# Nanobody edits against acetolactate synthase

The target was acetolactate synthase from Marivivens, possibly a single domain of it.

Target sequence: MPSGLSVTLHEVIAEEGLTRFRFIAPAIADLDYADVSADIATLCETVAIPSLDEGVEQVVISLSAEIVPFGETAPEITQFFDPFVIEDGRCMWEPF

Starting nanobody, numbered sequentially like the target: DVQLVESGGGLVQPGGSLRLSCAASGDGVIFLLAGWYRQAPGKQRELVATILYNGSTIYADSVKGRFTISRDNAKNTVYLQMNSLRPEDTAVYYCNADIRDAHGNQGEYWGQGTLVTVSS

This is the structural model for those sequences.
């Protein structure tokens, strides 16, 4: 990863038009978003893009310091997210 | 901590409309992604609609043309306008959001659920 971060993909949730790639990275507990934003974008381009099903329009890349089951709120666990719009086989992140 | 509070559920006849609201507590909250899921009895939770911070939306095929997701950033609120409701839309509807709070912390949050019943 760009930051040297070690990540493990632990869950892929494929929904209609949206796919979430959920990674575990224990070291982020001591980091902030600026430390890992490039890693998240890299994961979208290198992991998500090659494995997307046809018709997926949105991708969410998440990093969590620990496993958080999907559907649960766990504010005590460090997490970082970026959503992407998929255009021409590329991960597009647009500022507001 | 941020809390998501849903409202607007209820009983409605087929063909009717409801508007669900999901308000995030706290100042300076940013929705990176927000959406609605629903869970009917004995079924798994399924995606209904999402909206990204840039306004990009996705709808499940079963609701396209009938439901509209929107948001009001000034009120930290996400809406689901549900028109032409059918009995199969009966479910508990959950708000879900990936949020950055005023302190820069990020998290994935879920509301408590609001029941929508479509029945004659």
């Amino acid at each position: 990863m760009p930051s040297g971060l070690s990540v493990t993909l632990h869950e892929v949730i494929a929904e209609e038009g949206l796919t979430r790639f959920r990674f575990i990275a224990p070291a982020i507990a001591d980091l902030d978003y600026a430390d890992v934003s490039a890693d998240i974008a890299t994961l979208c381009e290198t992991v998500a893009i090659p494995s997307l099903d046809e018709g997926v329009e949105q991708v969410v890349i998440s990093l969590s310091a620990e496993i958080v089951p999907f559907g649960e709120t766990a504010p005590e666990i460090t997490q970082f997210f970026d959503p992407f719009v998929i255009e021409d086989g590329r991960c597009m992140w647009e500022p507001f | 901590d941020v809390q998501l509070v849903e409202s607007g559920g209820g009983l409605v006849q087929p063909g009717g409309s409801l508007r669900l609201s999901c308000a995030a507590s706290g100042d300076g909250v940013i929705f990176l992604l927000a959406g609605w899921y629903r869970q009917a009895p004995g079924k798994q939770r399924e995606l209904v609609a999402t909206i990204l911070y840039n306004g990009s939306t996705i709808y499940a095929d079963s609701v396209k043309g009938r439901f509209t997701i929107s948001r009001d950033n000034a009120k930290n609120t996400v809406y689901l306008q549900m028109n032409s409701l059918r009995p199969e839309d009966t479910a508990v509807y959950y708000c879900n959001a990936d949020i950055r709070d005023a302190h820069g912390n990020q998290g994935e949050y879920w509301g408590q659920g609001t029941l929508v019943t479509v029945s004659s």

All structures and effects on binding described here were computed, not measured.

## 1. L33F+E108D

This variant was predicted to bind more strongly than the starting nanobody and became the parent sequence. In CDR1, L33 had only grazed the target, whereas F33 packed against its L18, R20 and V60. In CDR3, the shorter D108 kept target F81 but lost F70 and the salt bridges to R20 and R22. The ring may have outweighed those losses, though neither edit was tried alone.

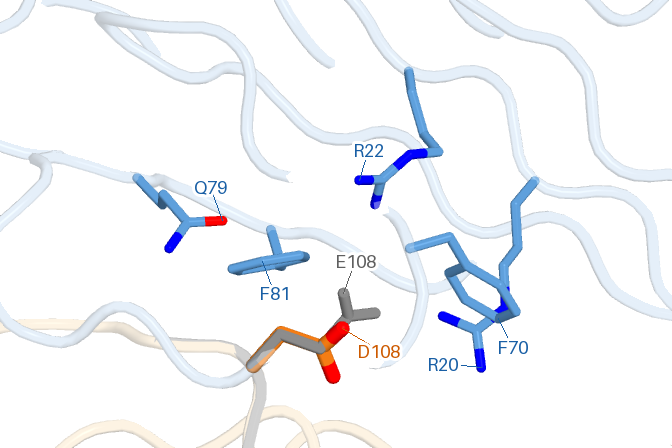
E108D near target R20, R22 and F81, with the old side chain gray, the new one orange and target residues blue. Only one of the repeated predictions is pictured each time, with dashes for its possible hydrogen bonds; the text counts only contacts that most of the models share.

## 2. F33R+D108P

Modelling placed F33R+D108P far below the parent sequence. No reliable pose emerged, so contacts could not explain it. Arginine might have been repelled by target R20, or proline might have distorted CDR3.

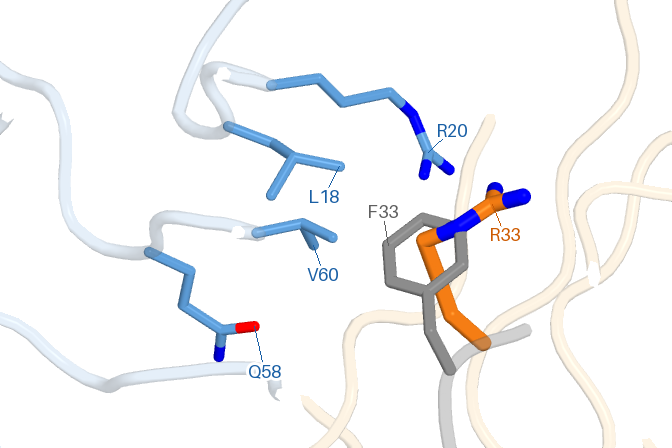
F33R with target L18, R20, Q58 and V60.

## 3. L32E+D108E

For L32E+D108E, the computed verdict was a loss. E108 recovered its salt bridges to target R20 and R22, but E32 in CDR1 put a negative charge near target D82, a plausible source of repulsion.

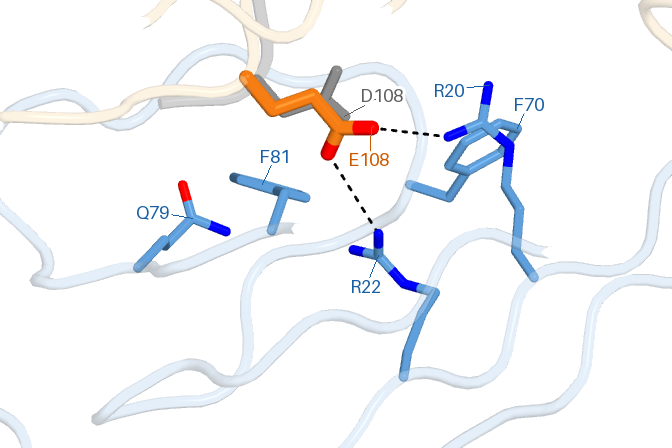
D108E with target R20, R22 and F81.

## 4. N54R+R100Q

The N54R+R100Q form performed better in the predictions and became the parent sequence. In CDR2, the barely engaged N54 gave way to an arginine that packed against target E94 and P95 and hydrogen-bonded with both. In CDR3, Q100 gave up R100's packing on target Y33 and F96. The closer CDR2 fit was the likelier source of the gain.

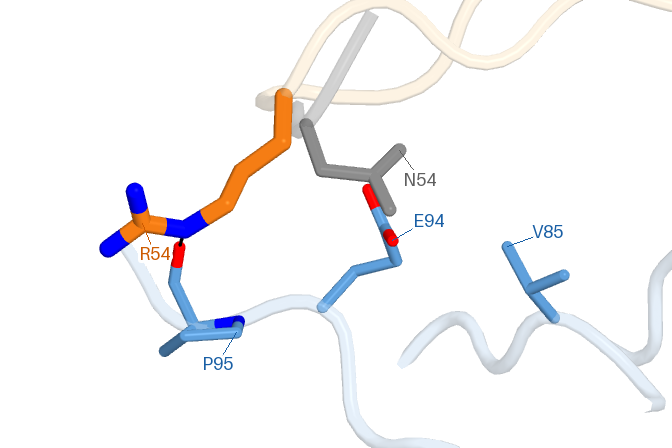
N54R with target V85, E94 and P95.

## 5. T50I+R54N

Next to the parent sequence, this variant was expected to bind far worse. Isoleucine traded T50's hydrogen bond to target Q58 for packing on L18, and neighbouring S56 lost its backbone bond to Q58. Reverting to N54 also undid the hold on target E94 and P95, so CDR2 apparently loosened in two places.

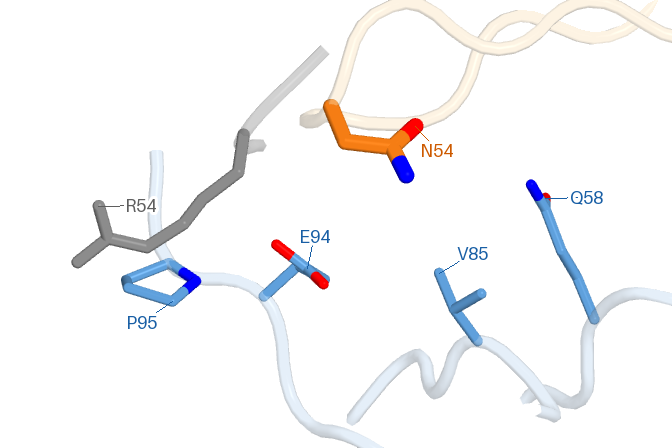
R54N with target Q58, E94 and P95.

## 6. Q106R

Carrying Q106R, the binder was predicted to bind worse than the parent sequence. This CDR3 arginine kept the hydrogen bond to target F81's backbone, reached Y33 and formed a salt bridge with D82, but left F80. The new charge pair perhaps did not repay the lost packing.

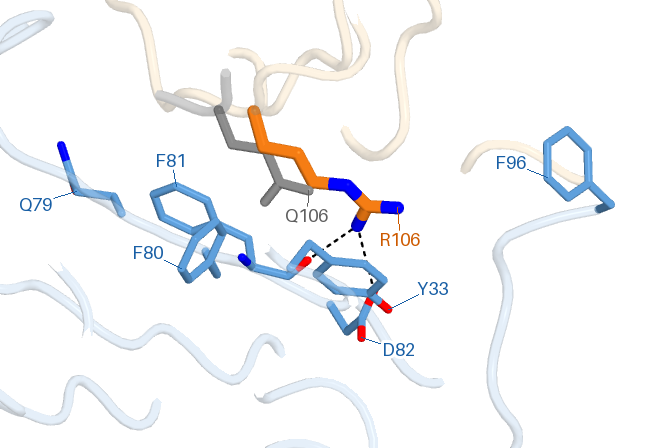
Q106R with target Y33, F80, F81 and D82.

## 7. R54L+S56F

Binding was modelled as weaker for R54L+S56F than for the parent sequence. L54 preserved most of arginine's contacts, except the hydrogen bond to target P95. F56 packed on target V85 but lost serine's bonds to Q58. Both edits removed polar links, and either could have been responsible.

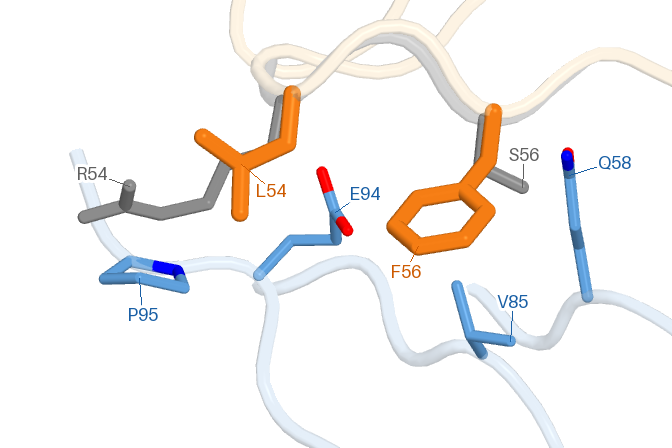
R54L+S56F with target Q58, V85, E94 and P95.

## 8. I30V+G107H

The calculation put I30V+G107H about level with the parent sequence, which was retained. Binder position 30 only skimmed target F96 either way. In CDR3, H107 added hydrogen bonds to the target backbone at P75 and I77, and the contacts did not explain why these brought no gain.

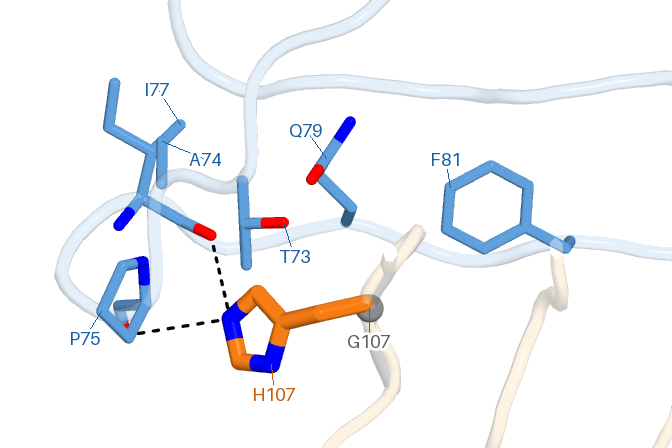
G107H with target P75, I77, Q79 and F81.

## 9. F33S+D108S

The predicted verdict on F33S+D108S was roughly neutral, and the parent sequence stayed. S33 lost the ring's packing on target L18, R20 and V60, while S108 still touched F81. F33 therefore seemed dispensable in this pairing, although the contacts did not show what compensated.

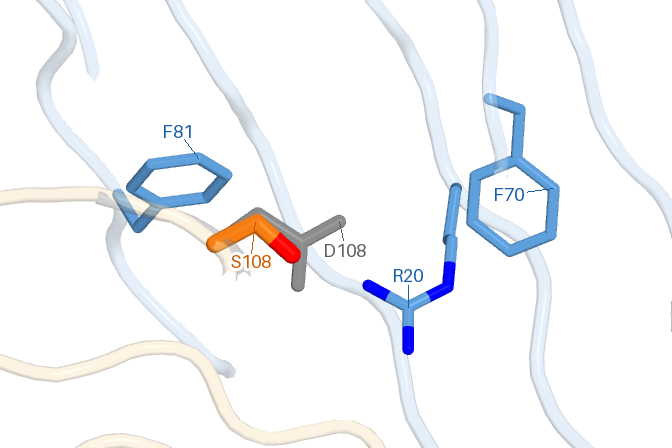
D108S with target R20, F70 and F81.

## 10. S56N+T57G

The S56N+T57G form fared far worse than the parent sequence in the model. Neither new CDR2 residue held a steady contact. The bonds from position 56 to target Q58 vanished, and binder L52 left target P83 and E94. Glycine's flexibility may have helped unsettle the loop.

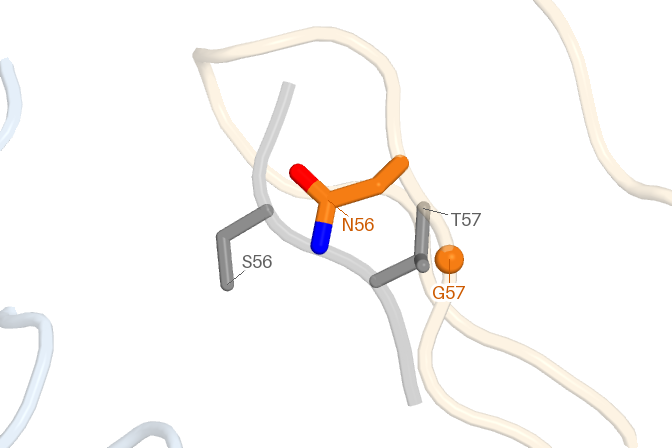
S56N+T57G, with the old binder laid onto the new pose and no target residue close enough to draw.

## 11. L32V+D108I

Compared with the parent sequence, this variant was predicted to bind worse. V32 added packing on target F81 and P83, and I108 on Q79. However, binder R54 let go of target E94 and binder Y53 left P95, suggesting that the local gains came at CDR2's expense.

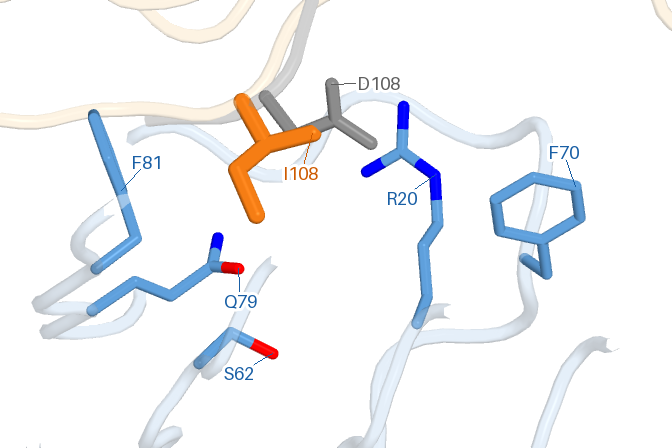
D108I with target R20, Q79 and F81.

## 12. L32Q+L52V

With L32Q+L52V, the binder was expected to bind far worse than the parent sequence. Q32 still touched target F96, but the shorter V52 kept only E94, losing Q58 and P83. Binder S56 also lost a hydrogen bond to Q58. Leucine's reach probably mattered at position 52.

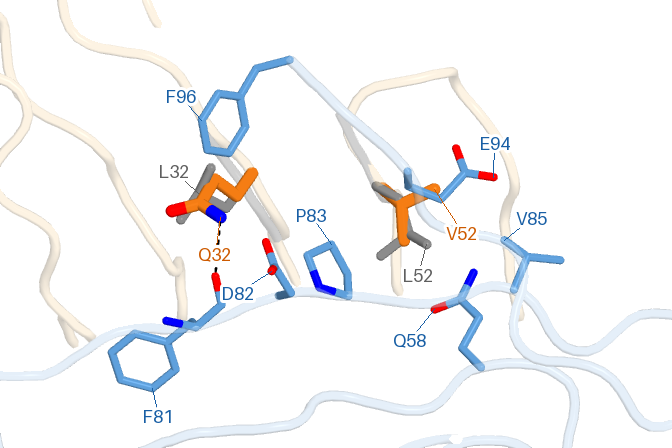
L32Q+L52V with target Q58, P83, E94 and F96.

## 13. T57Y+Y109K

Computed binding for T57Y+Y109K was far weaker than for the parent sequence. Y57 stayed marginal in CDR2, while K109 in CDR3 largely lost tyrosine's packing on target T73. Binder S56 lost its backbone bond to target Q58, and binder Q106 detached from F80 and F81, so the disruption appeared to spread along both loops.

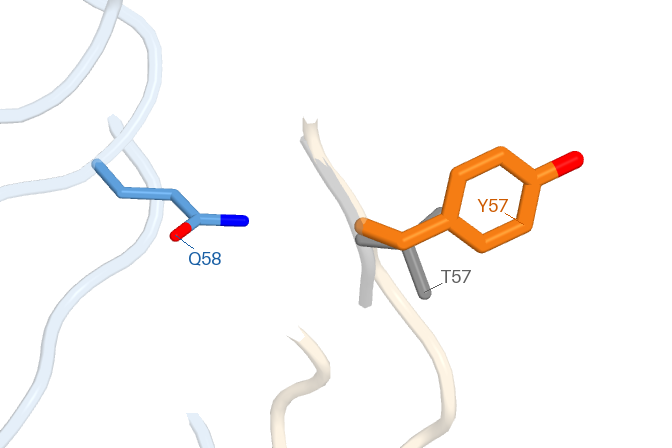
T57Y with target Q58.

## 14. T57S+N96Y

The prediction ranked T57S+N96Y far below the parent sequence. S57 hardly met the target. At the base of CDR3, Y96 kept asparagine's hydrogen bond to target R20 and added packing on R20 and F70. Its bulk may have shifted the binder, since Y53 and R54 lost contacts with target P95 and E94, respectively.

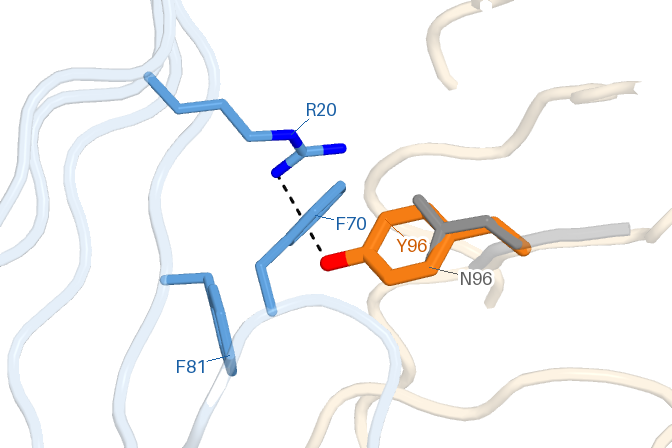
N96Y with target R20, F70 and F81.

## 15. Q100W+Y109I

The modelled verdict was about neutral for Q100W+Y109I, leaving the parent sequence in place. W100 gained packing on target Y33, while I109 barely reached T73. These CDR3 changes may have offset each other.

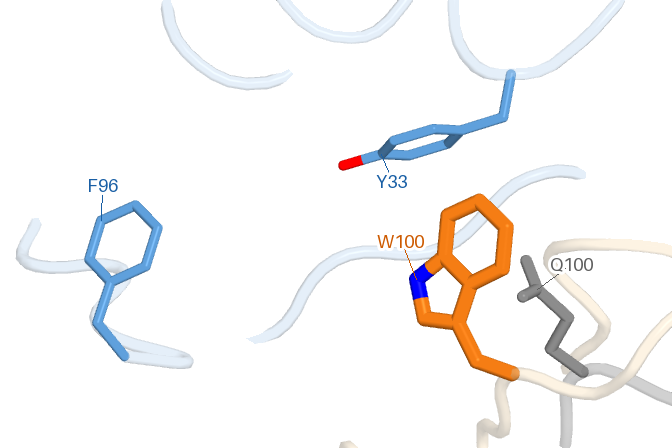
Q100W with target Y33 and F96.

## 16. D98I

The D98I form was predicted to outperform the parent sequence and was kept. In the parent, this CDR3 aspartate had packed on target F81 without the salt bridge to R20 seen at the start. Isoleucine kept that packing, binder Q106 also settled against F81, and binder D108 gained a salt bridge to R20. A nonpolar side chain probably suited the aromatic neighbour better than an unpaired charge.

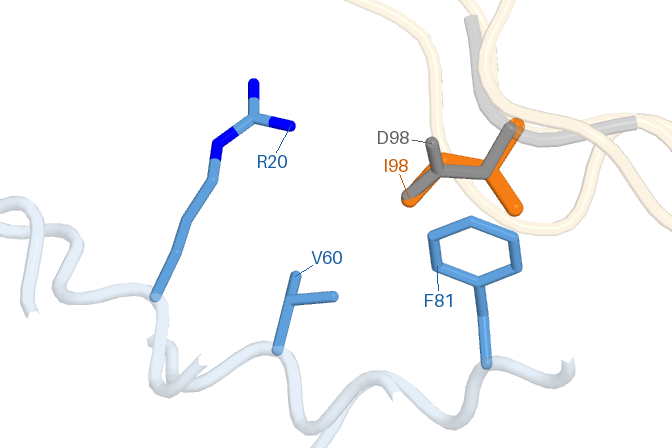
D98I with target R20, V60 and F81.

## What the predictions favor

The best design combined L33F+N54R+D98I+R100Q+E108D. It had a confidently modelled interface and far better predicted binding than the start.

Final sequence: DVQLVESGGGLVQPGGSLRLSCAASGDGVIFLFAGWYRQAPGKQRELVATILYRGSTIYADSVKGRFTISRDNAKNTVYLQMNSLRPEDTAVYYCNAIIQDAHGNQGDYWGQGTLVTVSS

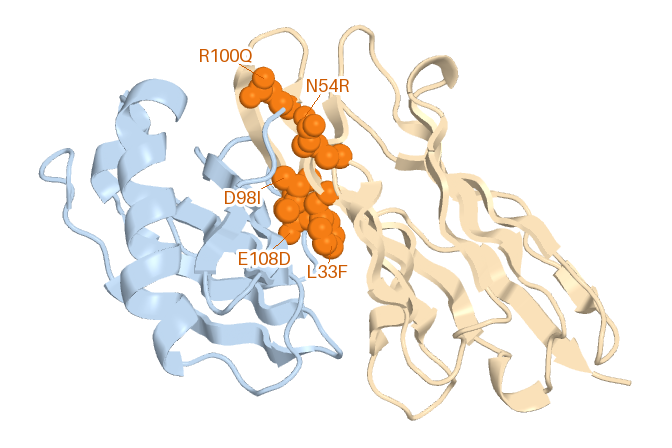
The final complex, with the target pale blue, the binder pale orange and side chains differing from the start as orange spheres.

In CDR2, the predictions favored small polar T50 and S56 bonding to target Q58, leucine at 52 spanning Q58, P83 and E94, and Y53 and R54 covering E94 through F96. Every variant that lost a bond to Q58 fared worse, although each carried two edits.

Around target F81, they favored nonpolar I98 and glutamine rather than arginine at binder position 106. Compact N96 and D108 partnered target R20, though serine was tolerated at 108 alongside S33. In CDR1, L32 and F33 supplied hydrophobic packing. Framework Y37, L47 and W110, never edited, covered target E15, L18 and F70 through T73.

On the evidence of paired edits, the things to avoid were an acid at binder position 32, bulk at 96, R33 with P108, and changes that loosened CDR2. Extra contacts or salt bridges alone did not reliably improve predicted binding.